User: The target is the UPF0102 protein JOZ60_06690 from a Verrucomicrobiota bacterium.

Target sequence: MGEKIAADYLRRNGFRILYKNFRSRRGGEIDLVCRDRREETLVFVEVKTRTTDAFGPPYAGLIQAQQDRIIQGAKEWLRLLNDPRVPYRFDVVEVLLKPTTRVHLIRGAFQMPDDIYW

Starting binder: MKKKLTQAQRLRKIRRIVRRELRTRRGRRISRAALLRRLREAVERMLAGDPDFDIDLEALLEELVEILARA

In silico complex, binder last:
Amino acid sequence: MGEKIAADYLRRNGFRILYKNFRSRRGGEIDLVCRDRREETLVFVEVKTRTTDAFGPPYAGLIQAQQDRIIQGAKEWLRLLNDPRVPYRFDVVEVLLKPTTRVHLIRGAFQMPDDIYW
Amino acid sequence: MKKKLTQAQRLRKIRRIVRRELRTRRGRRISRAALLRRLREAVERMLAGDPDFDIDLEALLEELVEILARA
Repeated sequence: MGEKIAADYLRRNGFRILYKNFRSRRGGEIDLVCRDRREETLVFVEVKTRTTDAFGPPYAGLIQAQQDRIIQGAKEWLRLLNDPRVPYRFDVVEVLLKPTTRVHLIRGAFQMPDDIYW
Repeated sequence: MKKKLTQAQRLRKIRRIVRRELRTRRGRRISRAALLRRLREAVERMLAGDPDFDIDLEALLEELVEILARA
């Protein structure tokens, strides 16, 4: 549910959705793989859905284990495209469902770690 | 349950289809729209045996054509 809302938001904001729910054999997970057409950038998107903001402050970041899974998925995606030079980034889309639907895009939520291990 | 391709295997097959079509047509003059139509048909045939798999195939194929044509 939150993923559909996030995907619709991203399409309205100049993204194209290339792939949904990408999972690699090494435990990589990416909710949405997108192209930001305006910045000509590949974007790996994590969707976080919350039913209320009673949980705490707005988006405070992803825990390291979650970042690691997204990074593994991104590396596999990039390797499959034979890509040394495609610009890319990691975004988070936060979807709050109640009291009304709100969507926040957090551009560049975290960075690829040292790439000497590619 | 029947053996299924992983998502990575599926993406590799899609990439292979795109590379083959780009090589085959190198000396031919077909429109981008015709190329994308041929690619979609070929990929849809390859995916026909798999369960529902929610991708925007047009967007993915457009991306791959742009990337792989540079190679």

Reply: Every structure and effect on binding here comes from a prediction model, so each is a plausible estimate rather than a measurement.

User: What does the binder mutation D56T do?

Reply: The mutant ranks worse than the starting sequence. Asp56, in a binder loop, only grazes the target's Ile17 and Leu18, and with threonine the complex cannot be modelled reliably. Such light contact does not explain the drop.

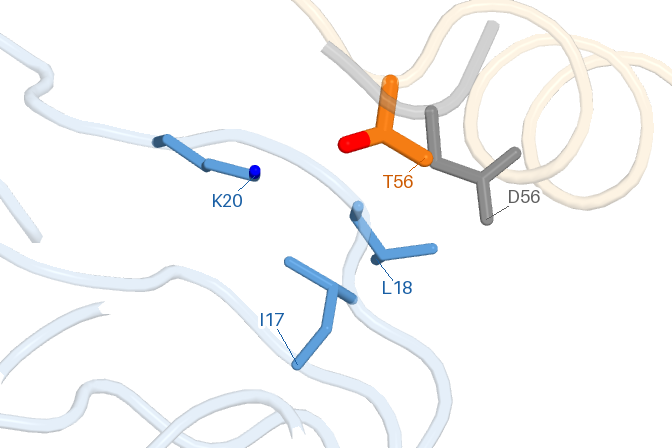
D56T near the target's Ile17, Leu18 and Lys20, with the old side chain gray, the new one orange and target residues blue. Each close-up shows one of several predicted models, with close polar atoms joined by dashes; only those that persist from model to model count as bonds in the text.

User: What about L64F, I67V and A71Q together?

Reply: This is a far better predicted binder, and it becomes the parent sequence. In helix 3, Phe64 reaches the target's Leu80 as well as Leu81, while Val67 rests against Leu81 and Val86, where isoleucine hardly made contact. Gln71 adds hydrogen bonds to the target backbone at Leu81 and Asn82. Fuller coverage of this hydrophobic patch plausibly helps, though no single mutation can take the credit.

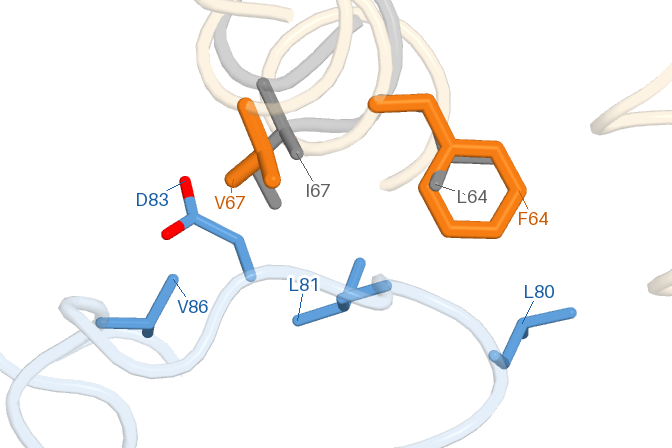
I67V and L64F beside the target's Leu80, Leu81, Asp83 and Val86.

User: How does L11M fare on that parent sequence?

Reply: It scores far below it. Leu11, in helix 1, nestles among the target's Tyr19, Phe22, Trp77 and Leu80, whereas the methionine mutant has no dependable binding pose. Both side chains are hydrophobic, so this aromatic cluster seems to select for shape too.

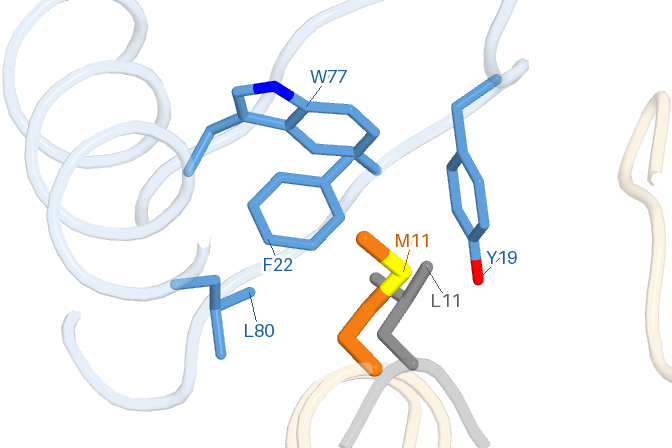
L11M among the target's Tyr19, Phe22, Trp77 and Leu80.

User: And A59W, V67H and L68N?

Reply: The mutant underperforms badly in silico. Trp59 lies against the target's Arg16, as alanine did. His67 keeps the old packing and hydrogen bonds to the target's Arg35 and Asp83, while Asn68 stays peripheral. The binder's Gln71 loses its bond to the target's Leu81. Polar groups beside a hydrophobic patch may be costly, but so may the bulk at 59.

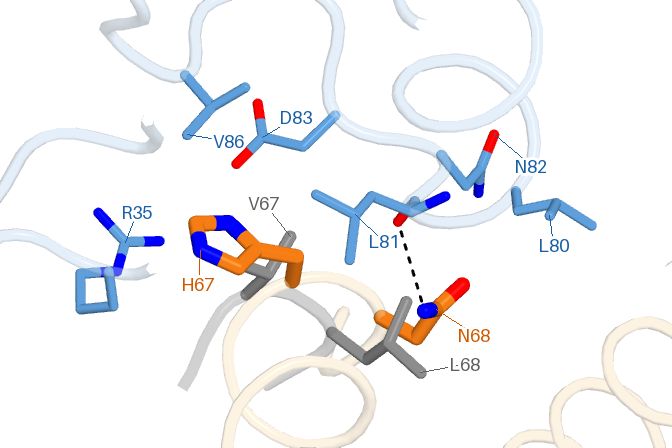
V67H and L68N near the target's Arg35, Leu81, Asp83 and Val86.

User: What happens with R10K, L11I and F64L?

Reply: They are predicted to destabilize the complex. Lys10 gives up a faint contact with the target's Tyr19, and Ile11 keeps all four of leucine's partners. Leu64 only brushes the target's Leu81, where phenylalanine covered both Leu80 and Leu81, and the binder's Val67 and Gln71 lose hold of that Leu81 too. This suggests the ring matters, although its removal is not tested alone.

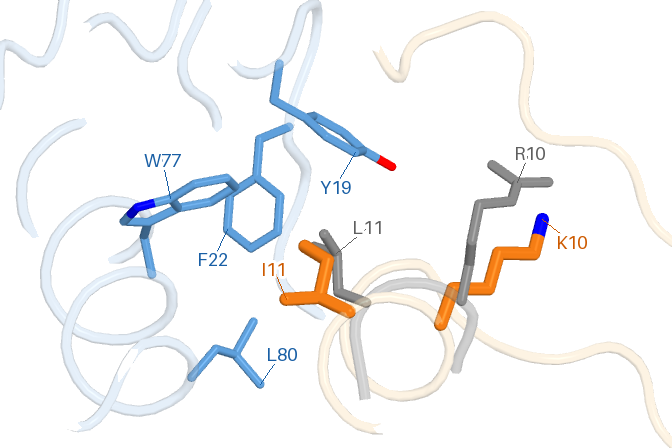
L11I and R10K by the target's Tyr19, Phe22, Trp77 and Leu80.

User: How about L11F alone?

Reply: It ranks worse. Phenylalanine keeps the target's Phe22, Trp77 and Leu80 but trades Tyr19 for Leu81, and the binder's Gln71 loses its bond to that leucine. The larger ring probably sits differently in a site that suits leucine.

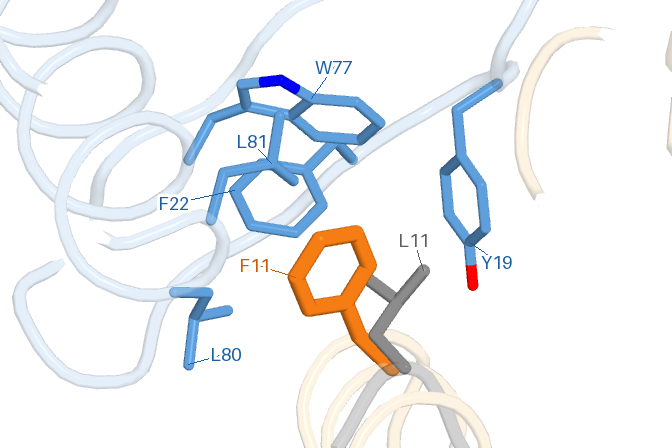
L11F with the target's Tyr19, Phe22, Trp77, Leu80 and Leu81.

User: And R10N, L11Y and Q71L?

Reply: That gives a much poorer predicted binder, with no trustworthy pose. Arg10 had little contact to lose. Tyrosine brings bulk and a hydroxyl to Leu11's hydrophobic site, and a leucine side chain at 71 cannot make glutamine's hydrogen bonds to the target's Leu81 and Asn82. Either could contribute.

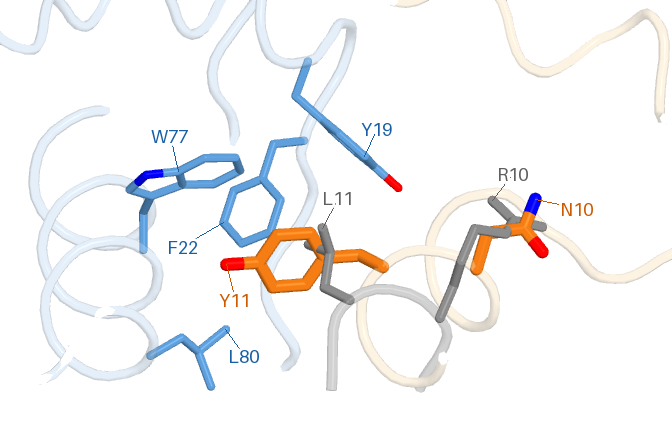
L11Y and R10N near the target's Tyr19, Phe22, Trp77 and Leu80.

User: What does E63D do?

Reply: It outperforms the parent sequence in silico and takes its place. Like glutamate, Asp63 in helix 3 packs against the target's Leu18 and forms a salt bridge with its Arg35. The binder's Gln7 and Asp52 gain hydrogen bonds to the target's Tyr19, while Gln71 loses the one to Asn82. The shorter acid may keep the charge pair while letting the binder settle more favorably.

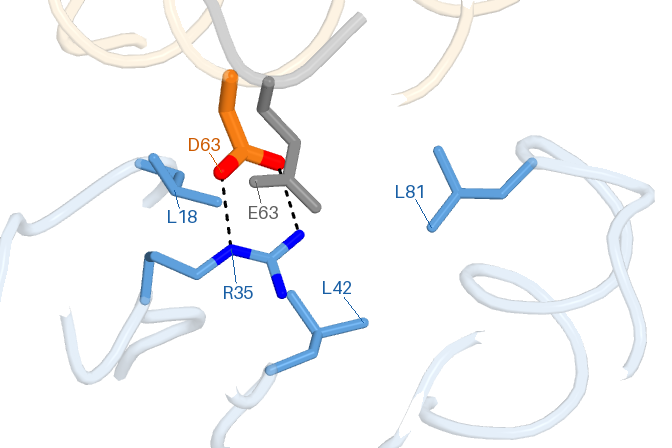
E63D near the target's Leu18, Arg35, Leu42 and Leu81.

User: What about R12L, R15W and D54Y?

Reply: The mutant scores below the parent sequence. Leu12 and Trp15 preserve the arginines' contacts with the target's Leu80, and Trp15 also reaches Leu81. Tyr54 keeps the loop's backbone bond to the target's Lys20 but leaves Tyr19. New salt bridges appear elsewhere, yet the binder's Asp56 and Phe64 lose contacts with the target's Leu18 and Leu81, respectively, which may outweigh them.

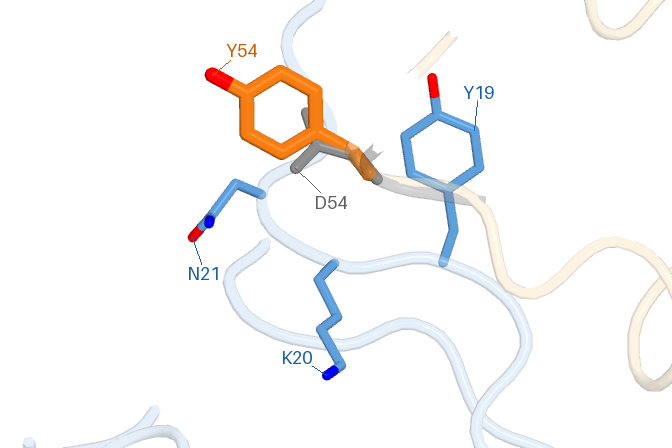
D54Y beside the target's Tyr19, Lys20 and Asn21.

User: How do Q7A, R70Q and Q71R fare?

Reply: They rank far worse. Gln7, in helix 1, hydrogen bonds to the target's Tyr19 and to its backbone at Asn21 and Arg23, whereas alanine retains only the packing against Tyr19 and Phe22. Positions 70 and 71 make little or no contact before or after. Losing the amide at 7 is thus the likeliest cause, though it is not isolated.

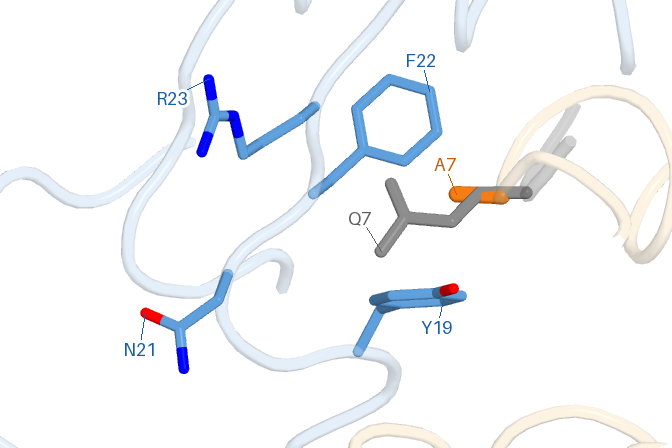
Q7A with the target's Tyr19, Asn21, Phe22 and Arg23.

User: And A8E, R29G and I55E?

Reply: The mutant ranks about level with the parent sequence, which stays. Glu8 reaches the target's Ser24 and Arg25 but also approaches the like-charged Glu76. Glu55 gives up isoleucine's packing on the target's Tyr19, and loop position 29 has no steady contact either way. Gains and losses may cancel, or these positions may matter little.

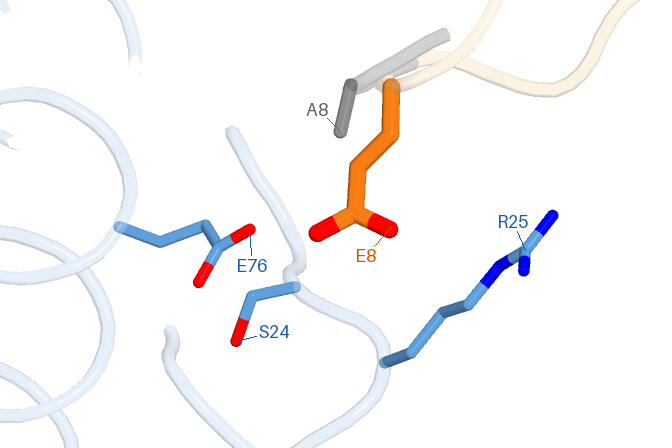
A8E near the target's Ser24, Arg25 and Glu76.

User: What does A59T do?

Reply: It makes a poorer predicted binder. Threonine contacts the target's Arg16 as alanine did, but the binder's Gln7 and Asp52 lose their hydrogen bonds to the target's Tyr19. A larger side chain may nudge helix 3 out of position, which would also fit the mutant containing A59W.

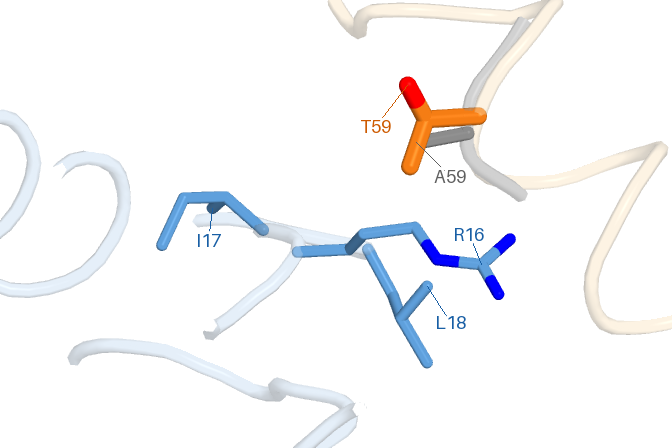
A59T beside the target's Arg16, Ile17 and Leu18.

User: And its neighbor, L60R?

Reply: That is predicted to destabilize the complex severely. Leu60 packs against the target's Trp77, and with arginine no reliable pose emerges. A long, charged side chain is probably hard to bury on this hydrophobic surface.

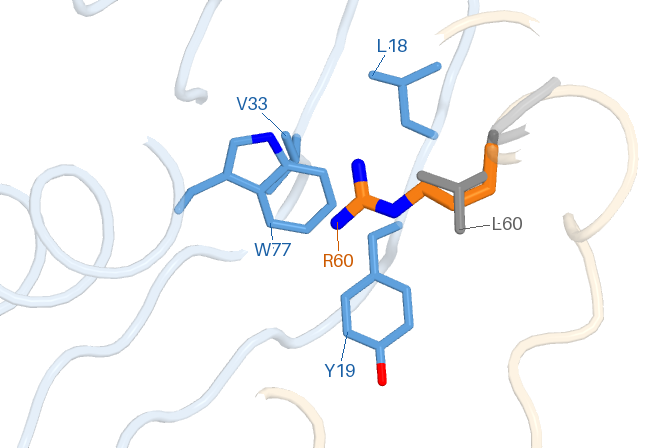
L60R laid onto the parent sequence's pose, with the target's Leu18, Tyr19, Val33 and Trp77.

User: What happens with I30F, I55E and D56T?

Reply: The mutant scores about the same, and the parent sequence is kept. Glu55 swaps packing on the target's Tyr19 for salt bridges with its Arg11 and Lys20. Thr56 still hydrogen bonds to the target's Leu18 backbone and packs against Ile17, Leu18 and Lys20, while position 30 stays off the interface. D56T ranked worse in the starting sequence, so its effect appears to depend on context.

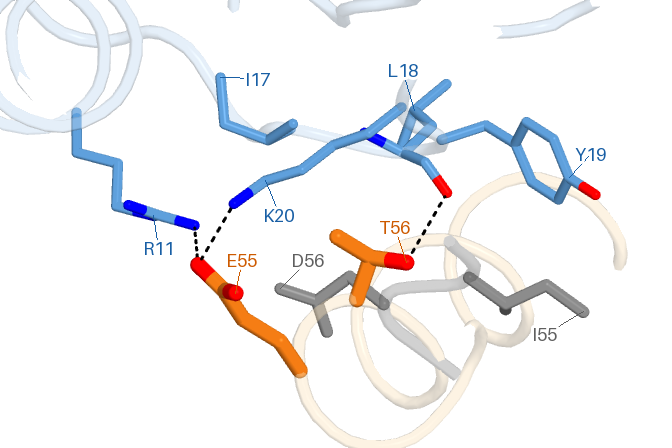
D56T and I55E near the target's Arg11, Ile17, Leu18, Tyr19 and Lys20.

User: How does R15L fare?

Reply: It ranks better and becomes the parent sequence. Leucine keeps the packing on the target's Leu80 but cannot make arginine's hydrogen bond to that residue's backbone. The binder's Arg19, a helical turn along, now bonds to the backbone of both Leu80 and Leu81, and the binder's Leu60 gains the target's Leu18. Dividing the hydrophobic and polar jobs between positions 15 and 19 seems to suit this end of the target's helix.

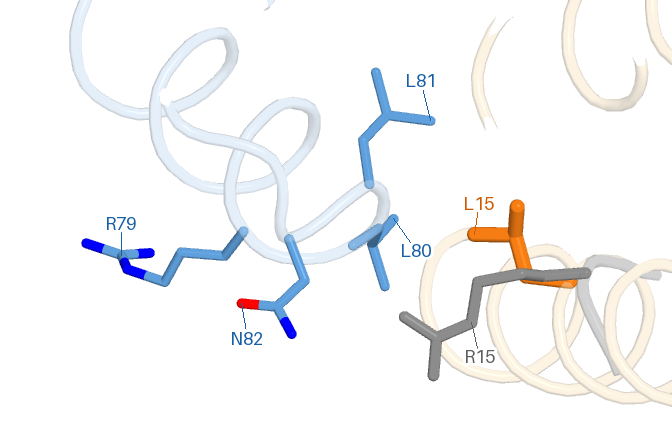
R15L by the target's Arg79, Leu80, Leu81 and Asn82.

User: What about A8E on its own?

Reply: It neither outperforms nor underperforms in silico, and is not kept. Alanine hardly reaches the target, while glutamate lies against its Arg25 and Glu76. Repulsion from Glu76 may offset the added contact, and the binder's Gln7 also slips off the target's Phe22.

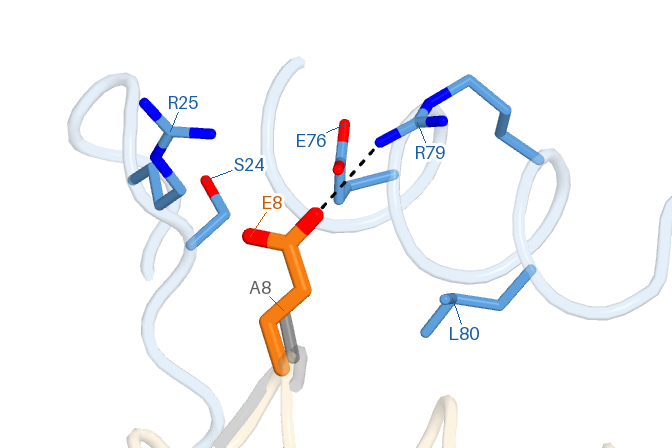
A8E near the target's Ser24, Arg25, Glu76 and Leu80.

User: And I55E on its own?

Reply: The ranking is essentially unchanged, so Ile55 stays. Glutamate loses the packing on the target's Tyr19 and finds no steady partner. The binder's Phe53 now contacts that tyrosine, which may compensate.

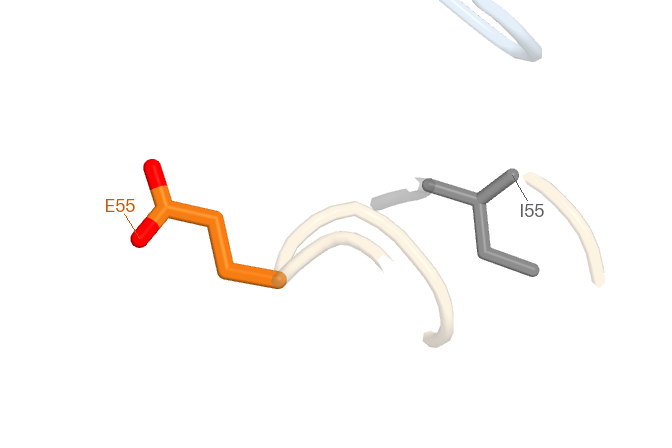
I55E with the old binder laid onto the new pose and no target residue close enough to draw.

User: What does Q7F do?

Reply: It scores far below the parent sequence. The ring packs against the target's Tyr19, Phe22 and Trp77 but cannot form glutamine's bonds to the backbone of Asn21 and Arg23. The binder's Leu11 also loses the target's Tyr19 and Phe22, as if crowded out. Together with the mutant containing Q7A, this suggests that packing cannot replace the amide.

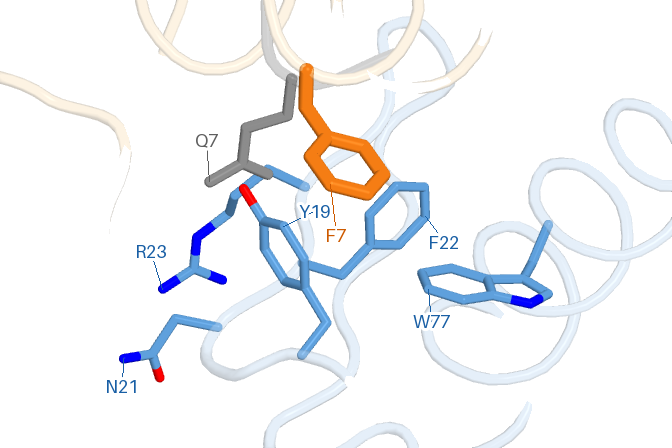
Q7F among the target's Tyr19, Asn21, Phe22, Arg23 and Trp77.

User: How about A8E, L15Q and R16A?

Reply: The mutant underperforms in silico. Glu8 forms a salt bridge with the target's Arg25, though it remains near Glu76. Gln15 trades packing on the target's Leu80 for a backbone hydrogen bond, and the binder's Arg19 loses its own bond there. Binder position 16 has no steady contact either way. Since A8E alone was neutral, L15Q is the likeliest cause, but R16A cannot be excluded.

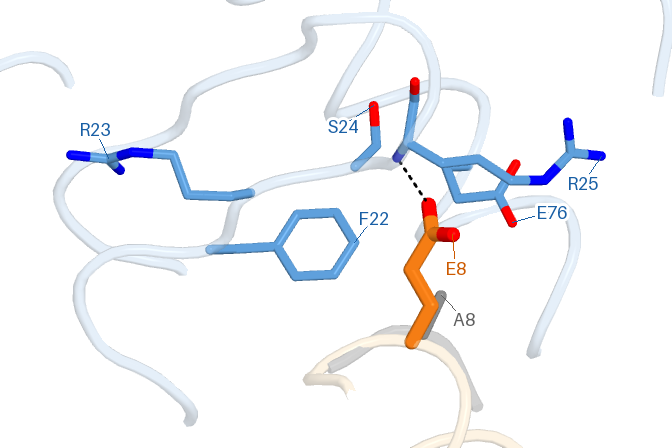
A8E with the target's Phe22, Arg23, Ser24, Arg25 and Glu76.

User: Which design comes out best, and what does this target want?

Reply: The best carries R15L, E63D, L64F, I67V and A71Q. It ranks far better than the start, with a confidently predicted interface.

Final binder: MKKKLTQAQRLRKILRIVRRELRTRRGRRISRAALLRRLREAVERMLAGDPDFDIDLEALLEDFVEVLARQ

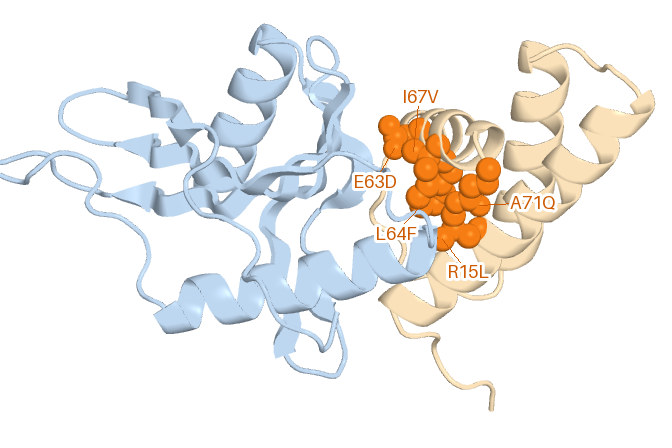
The final complex, target pale blue and binder pale orange, with side chains that differ from the start as orange spheres.

The predictions favor well-fitted hydrophobic side chains from helices 1 and 3. Leu11 sits among the target's Tyr19, Phe22, Trp77 and Leu80, Leu15 covers its Leu80, and Leu60 meets its Leu18 and Trp77. Phe64 and Val67 cover the target's Leu81, though they were introduced together with Gln71.

Around that core, they favor polar groups that reach the target's backbone: Gln7 to Asn21 and Arg23, Arg19 to Leu80 and Leu81, and Gln71 to Leu81. A short acid at 63 suits the target's Arg35, and alanine does best of the residues tried at 59. The binder's Arg12 and Glu62 also pair with the target's Glu76 and Arg16, respectively, but neither is tested alone.

Binder positions 8 and 55 tolerate glutamate without benefit. The predictions argue against replacing Gln7 or Leu11, even with hydrophobic residues, and against enlarging Ala59 or putting arginine at 60. Extra hydrogen bonds or salt bridges do not reliably improve predicted binding, particularly when existing packing is lost.